The target is a carboxymuconolactone decarboxylase-like domain-containing protein from Pseudoalteromonas, possibly a single domain of it: MLKVNNHTKYSLVAAIAALAAMGELYRLKSLLNEGLDQGLTIDELNSAFSYMVRFIGLPRALNSLNVLKQICLQRQPNSTVLVEQEIEQTSTASVNAANNRLSQQCLLAIKLGTLAVDDNFEPLLQTHLAACLDSQFEVTHINTVINSLAIKADINVAMRANVSFANLLAHA

The starting design is a 70-residue minibinder: DDDDDDDDDDDEDEERRIIVIWFFVGAFLFRIMKGGDPDDVIKEILKEFKDEEDKEAFKKLVKEAIKMLR

Predicted complex (target, then binder):
């Protein structure tokens, strides 16, 4: 199938972020394996979940990192130390843009997918969508994320993002 | 003979269908946010679909979208 490239990487990690934020760990494991098969790296995924701590809290982020650890053990049995070390670094609030393996587009997409999970995030989602349009994350990028959410994550998450985006555009 | 069964094309066609349907859901949402009547906007957008399966998928999605607005 299609290999992940810079144009699709952000949309894939957004769907991964949505499943992690939902706590859908079984589905998350399946999508993480798909992402790795398509060219996402362990470092990129570890960075994504570390970034998410600020939105979903440490327990949910750690659950997602543990799923990633399980996948790493299945693929490369001697790789457990790397994932655990990055979890410890995340807990010290060492998450910053300079140490992030992910592009700004990926970070914007992860936040979009995360915030679309719950109605309680709606004010933050509106602010974030506005920030996306002021950056390198244009209308086509936002629509690509919404499509990825619909296809690979959850239809209700995709709809919430789409409704929020339409509302932003109508009142801009 | 199996070369005629290009499975990659079927998956890409389904994703393209989903992308097109969601494009029109976005158009619907934008138009009703601008004050359009939902029933009128639905009628106009349905003219853009040729496949009855796509029409039904679109109608189901906009019904869910209207529920989220309320």
């Amino acid at each position: 199938m299609l290999k992940v490239n810079n144009h699709t990487k952000y949309s894939l990690v957004a769907a991964i972020a949505a499943l992690a934020a939902m706590g859908e760990l079984y589905r998350l494991k399946s999508l993480l394996n798909e992402g790795l098969d398509q060219g996402l790296t362990i470092d990129e995924l570890n960075s994504a979940f570390s970034y998410m701590v600020r939105f979903i809290g440490l327990p949910r982020a750690l659950n997602s990192l543990n799923v990633l650890k399980q996948i790493c053990l299945q693929r490369q049995p001697n790789s457990t130390v790397l994932v655990e070390q990055e979890i410890e670094q995340t807990s010290t609030a060492s998450v910053n843009a300079a140490n992030n393996r992910l592009s700004q587009q990926c970070l914007l997409a992860i936040k979009l997918g995360t915030l679309a999970v719950d109605d309680n995030f709606e004010p933050l989602l509106q602010t974030h969508l506005a920030a996306c349009l002021d950056s390198q994350f244009e209308v086509t990028h936002i629509n690509t994320v919404i499509n990825s959410l619909a296809i690979k994550a959850d239809i209700n998450v995709a709809m919430r993002a789409n409704v929020s985006f339409a509302n932003l555009l109508a009142h801009a | 003979d199996d070369d005629d069964d290009d499975d990659d094309d079927d998956d890409e066609d389904e994703e393209r269908r989903i992308i097109v349907i969601w494009f029109f859901v976005g158009a619907f949402l934008f138009r009703i946010m601008k004050g359009g009547d939902p029933d009128d906007v639905i009628k106009e957008i349905l003219k853009e679909f040729k496949d009855e399966e796509d029409k039904e998928a679109f109608k189901k999605l906009v019904k869910e979208a209207i529920k989220m607005l309320r």

The site is a helical region near the target's C-terminus. The binder's first helix lies along it, from E15 and I18 beside target I151 to K34 beside target A170. From the third helix, binder L61, A65 and M68 gather around target M159. All structures and binding changes here come from computation, and none was measured in a laboratory. Each variant adds one edit to the current lead, which at first is the starting design.

What does R16E do, reversing the charge of a first-helix residue that has no consistent contact with the target? It is predicted to leave binding essentially unchanged, and the edit is dropped. The glutamate finds no partner either, so charge here probably matters little. Elsewhere, binder I19 gains a contact with target I151, while binder F30 loses one with target A170.

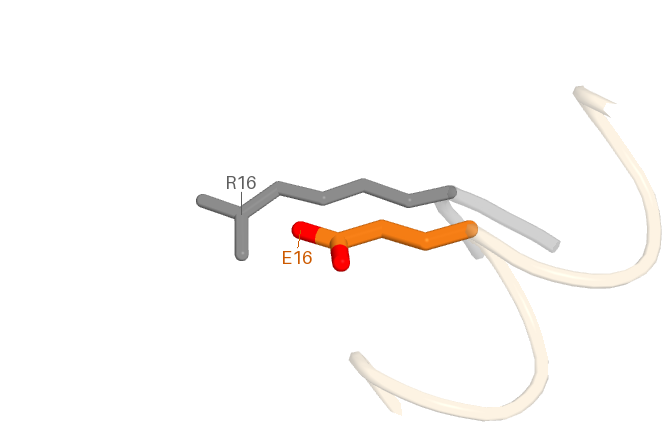
R16E, with no target residue near enough to draw; in the close-ups, old side chains are gray, new ones orange and target residues blue. Throughout, dashed lines are the polar contacts of just the one model drawn; some don't hold up in repeat predictions, and the text doesn't count them.

Binder W22 spreads across target I146, A150, I155, A158, M159 and N162, so how does W22Y fare? This variant is expected to be a weaker binder and is set aside. Its placement on the target is too uncertain to assign contacts. One possibility is that tyrosine's polar hydroxyl is poorly accommodated in this largely nonpolar patch.

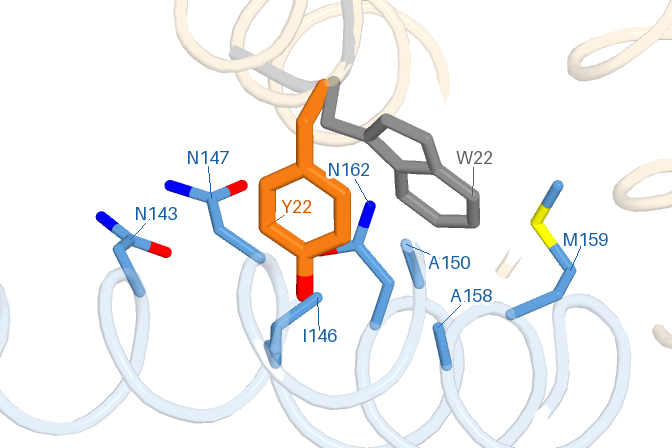
W22Y laid onto the earlier design's pose, with target I146, A150, A158, M159 and N162.

What about D8H, in the binder's acidic N-terminal run, where the aspartate makes no lasting target contact? The predicted stability of the complex stays about the same, so D8 remains. Histidine also fails to engage the target, which suggests that removing a single negative charge this far from the site has little effect.

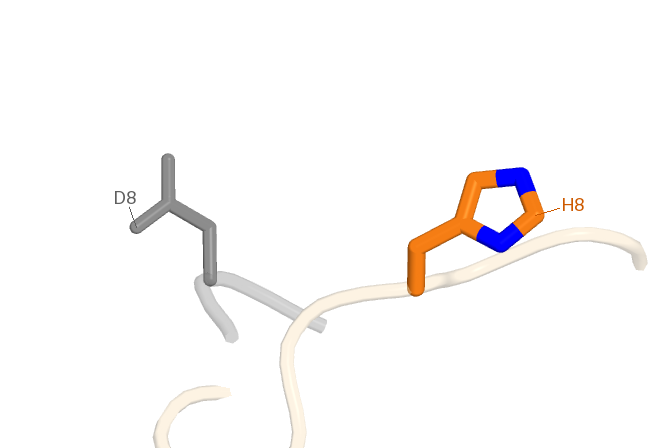
D8H, with the old binder laid onto the new pose and no target residue close enough to show.

Farther along the first helix, binder F30 starts out against target L169 and A170; what follows from F30I? The edit is predicted to strengthen binding, and this variant becomes the current lead. I30 keeps the contact with target L169 and adds A166. A compact, branched side chain may nestle against this nonpolar stretch more closely than a flat ring can.

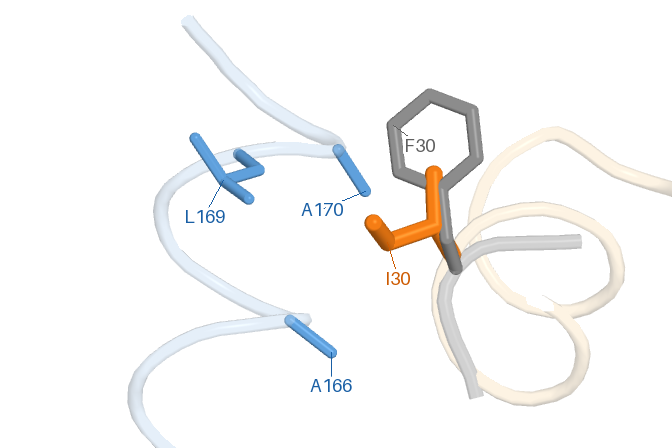
F30I beside target A166, L169 and A170.

How does the complex respond to A65D, which replaces a third-helix alanine resting against target M159? The edit is predicted to destabilize it severely and is discarded. No reliable arrangement of the two proteins emerges. Aspartate is larger than alanine and may not fit, and burying its charge against a methionine would probably add to the cost.

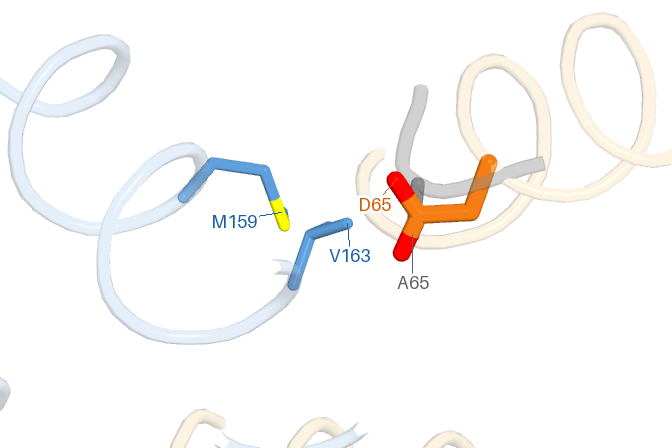
A65D laid onto the earlier design's pose, near target M159 and V163.

Binder I19 leans on target N147 from the first helix, so what comes of I19S? The variant is expected to be a stronger binder and takes over as the current lead, carrying I30 with it. S19 forms a hydrogen bond with N147. A small, neutral hydroxyl plausibly suits the asparagine's polar amide better than a hydrocarbon side chain does.

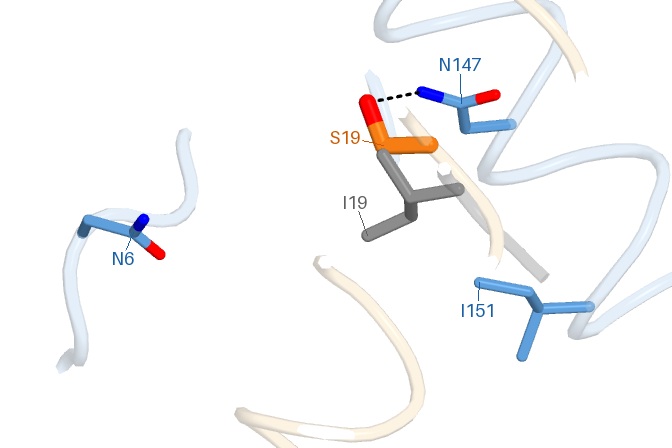
I19S with target N6, N147 and I151.

What is the effect of M33S, late in the first helix, where methionine touches target A166, N167 and A170? It is predicted to weaken binding sharply, so M33 stays. The model cannot place this variant with confidence. Serine is probably too short and polar to cover the two alanines, and it is also less favorable in a helix. The side chain that helped at position 19 does not carry over to this setting.

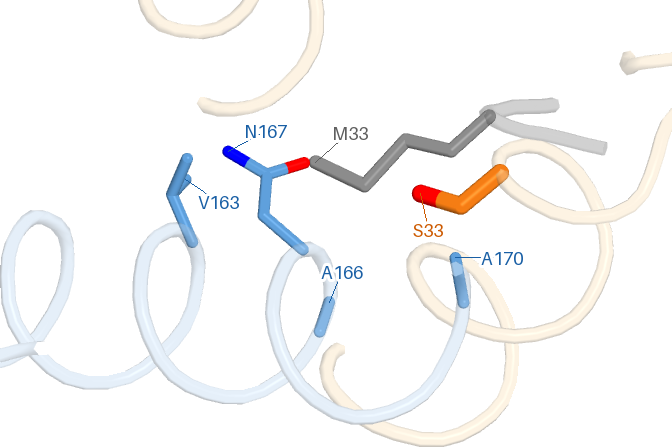
M33S with target V163, A166, N167 and A170.

In the current lead, binder I30 contacts target A166, L169 and A170; how does I30M compare? A much weaker binder is expected, and isoleucine is retained. The variant has no dependable binding geometry to inspect. Phenylalanine, isoleucine and methionine are all hydrophobic, so their differences here likely come down to shape, with a long, flexible chain fitting worst.

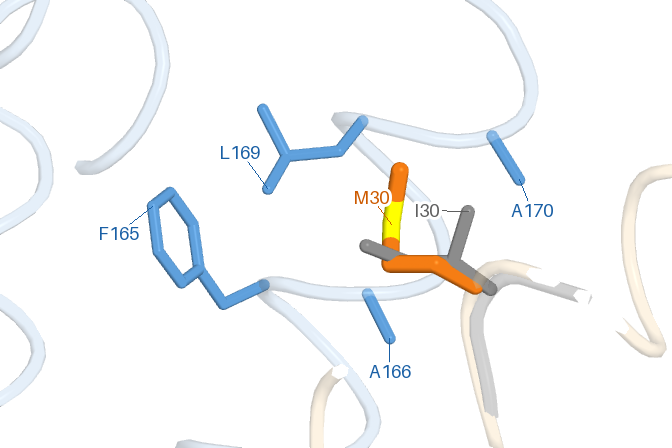
I30M laid onto the earlier design's pose, beside target F165, A166, L169 and A170.

What happens with E12D, which shortens an acidic first-helix residue that has no regular partner on the target? The edit is predicted to destabilize the complex and is not kept. D12 has no regular partner either, so the contacts do not explain the result. Aspartate's lower preference for helices is one possible cause.

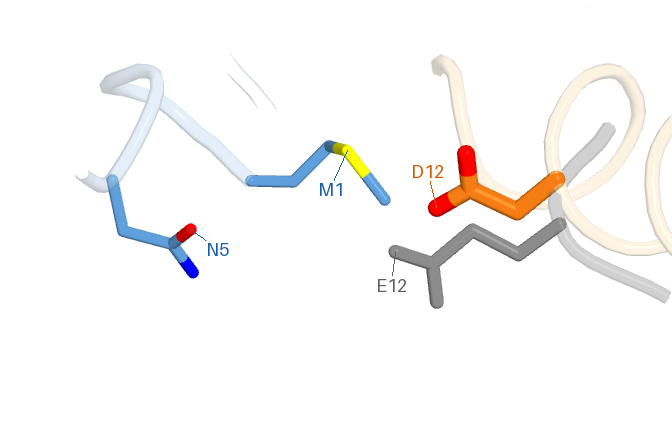
E12D with target M1 and N5.

Binder S19 hydrogen-bonds to target N147, so where does S19D lead? It is predicted to weaken binding greatly, and serine stays. How this variant would sit on the target is unclear. Aspartate can accept hydrogen bonds, but it cannot ordinarily donate one, and its charge is costly to take out of water. Since even isoleucine did better, the charge is a likely problem.

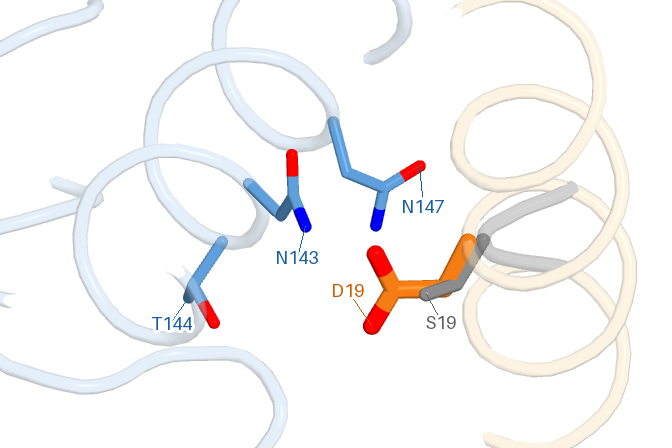
S19D with target N143, T144 and N147.

At the end of the first helix, binder K34 lies against target A170; what does K34I bring? The complex is predicted to be strongly destabilized, and the edit is rejected. I34 does not hold on to the target, and the binder shifts. Binder W22 picks up target N147, but binder E15 and I18 leave target I151, and the S19 hydrogen bond disappears. Lysine's long side chain may help set the position of the whole helix in a way that isoleucine cannot.

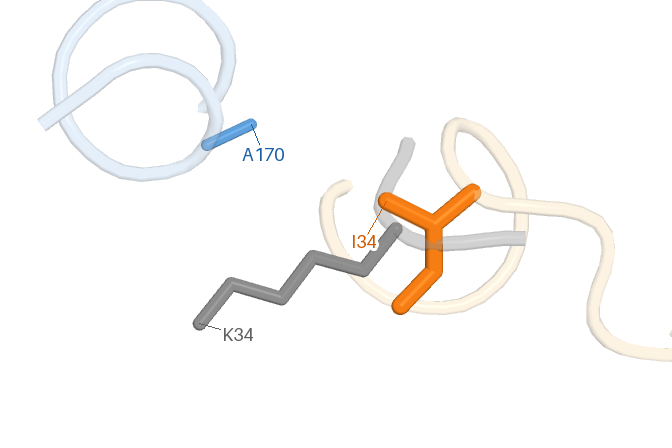
K34I next to target A170.

Binder E64, on the third helix, only grazes target M159, so what does E64I do? This edit is predicted to strengthen binding substantially and joins I30 and S19 in the current lead. I64 settles against M159, and binder M68 gains a contact with target N156. Replacing a charged group with a hydrophobic one probably extends the nonpolar enclosure around the target's methionine.

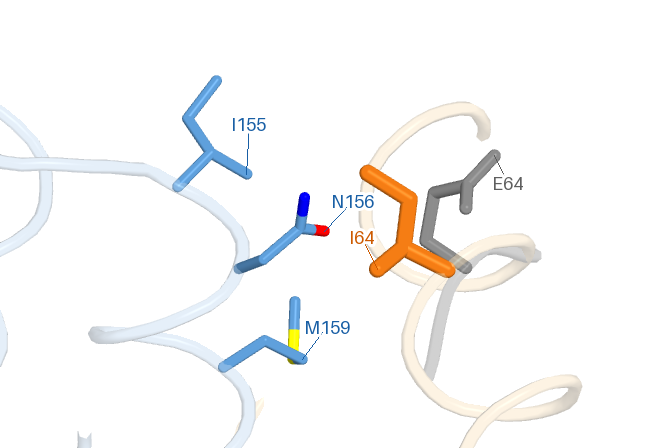
E64I with target I155, N156 and M159.

How does W22M fare, given that the tryptophan still spans target I146, A150, I155, A158, M159 and N162? The variant is expected to bind about as well as the current lead, which keeps W22. M22 retains target A150, A158, M159 and N162 and makes a hydrogen bond involving backbone with N162. It gives up I146 and I155, and binder L29 loses its contact with N162. Taken with the tyrosine result, this suggests that an adaptable or well-fitting nonpolar surface matters more here than an aromatic ring.

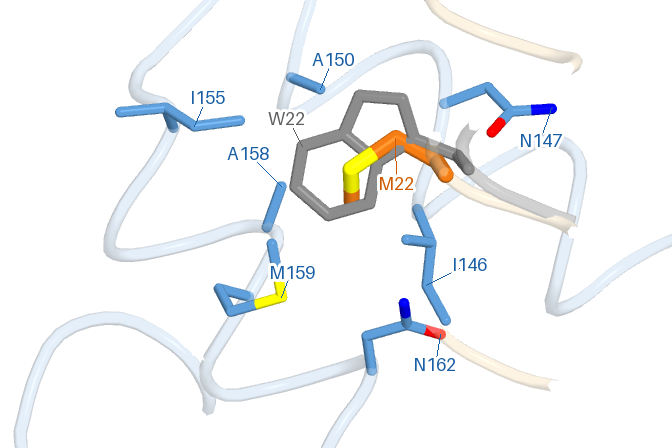
W22M with target I146, A150, I155, A158, M159 and N162.

What results from L61F, where the third-helix leucine touches both target I155 and M159? A large loss of binding strength is predicted, so leucine remains. F61 keeps I155 but no longer contacts M159. The rigid ring likely cannot follow leucine into the space beside the methionine, so the added bulk covers less of what matters.

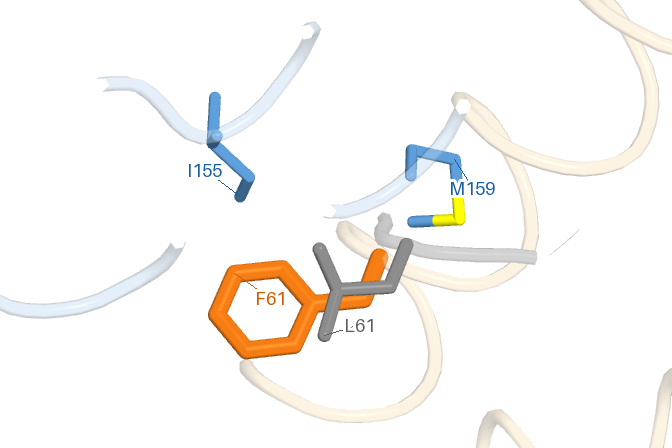
L61F beside target I155 and M159.

Binder G26, within the first helix, just brushes target N162 and A166; what does G26Q change? It is predicted to stabilize the complex and is carried into the current lead. Q26 rests against target N162 and forms hydrogen bonds with both N162 and N143. Its amide can donate and accept hydrogen bonds, a natural match for asparagines that glycine had no side chain to reach. Replacing glycine may also steady the helix.

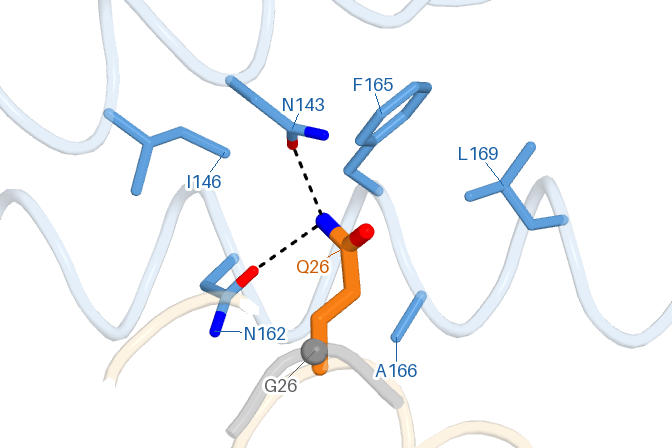
G26Q with target N143, I146, N162 and A166.

Binder A65 still sits against target M159, so how does A65L turn out? This variant is expected to be a far weaker binder and is dropped. It yields no trustworthy model of the complex. Since charged aspartate and nonpolar leucine both fare so poorly, the simplest inference is that there is little room for anything larger than alanine.

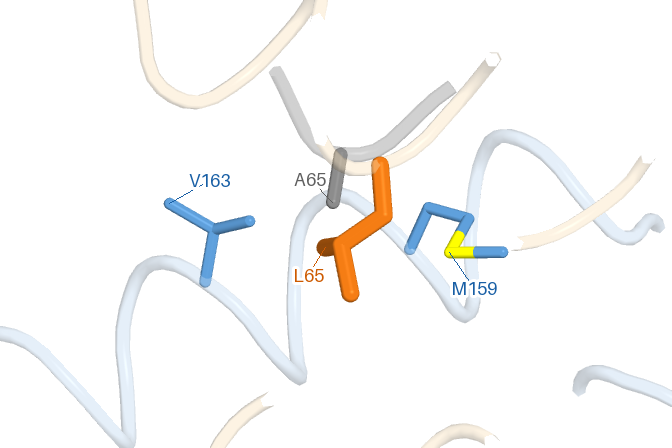
A65L laid onto the earlier design's pose, near target M159 and V163.

The best design overall combines F30I, I19S, E64I and G26Q: DDDDDDDDDDDEDEERRISVIWFFVQAFLIRIMKGGDPDDVIKEILKEFKDEEDKEAFKKLVKIAIKMLR

It is predicted to bind much more strongly than the starting design, and its interface is modelled with confidence. The hydrogen bond from binder S19 to target N147 is no longer among its contacts, so that bond may not be the whole explanation for serine's benefit.

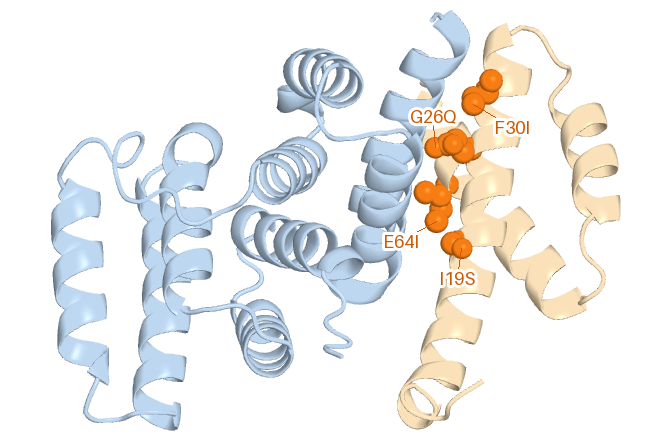
The whole final complex, with the target pale blue, the binder pale orange and side chains that differ from the start as orange spheres.

The predictions favor a closely fitted nonpolar enclosure around target M159, built from binder W22, V25, L61, I64, A65 and M68. Within it, position 64 does better with isoleucine than glutamate, 61 prefers leucine to phenylalanine, and 65 should stay small. Position 22 accepts tryptophan or methionine but does worse with tyrosine. Toward target A166, L169 and A170, the predictions favor branched isoleucine at binder position 30, methionine's reach at 33 and lysine at 34. Binder L29 here, and E15 and I18 at target I151, also contribute contacts, though they were never varied.

Near the target's asparagines, neutral polar side chains are favored: glutamine at binder position 26 for N143 and N162, and serine at 19 near N147. The changes to avoid are aspartate at 19 or 65, extra bulk at 61 or 65, methionine at 30, and the shorter replacements tried at 33 and 34. Outside the interface, the edits at 8 and 16 offer no predicted gain, and position 12 is better left as glutamate.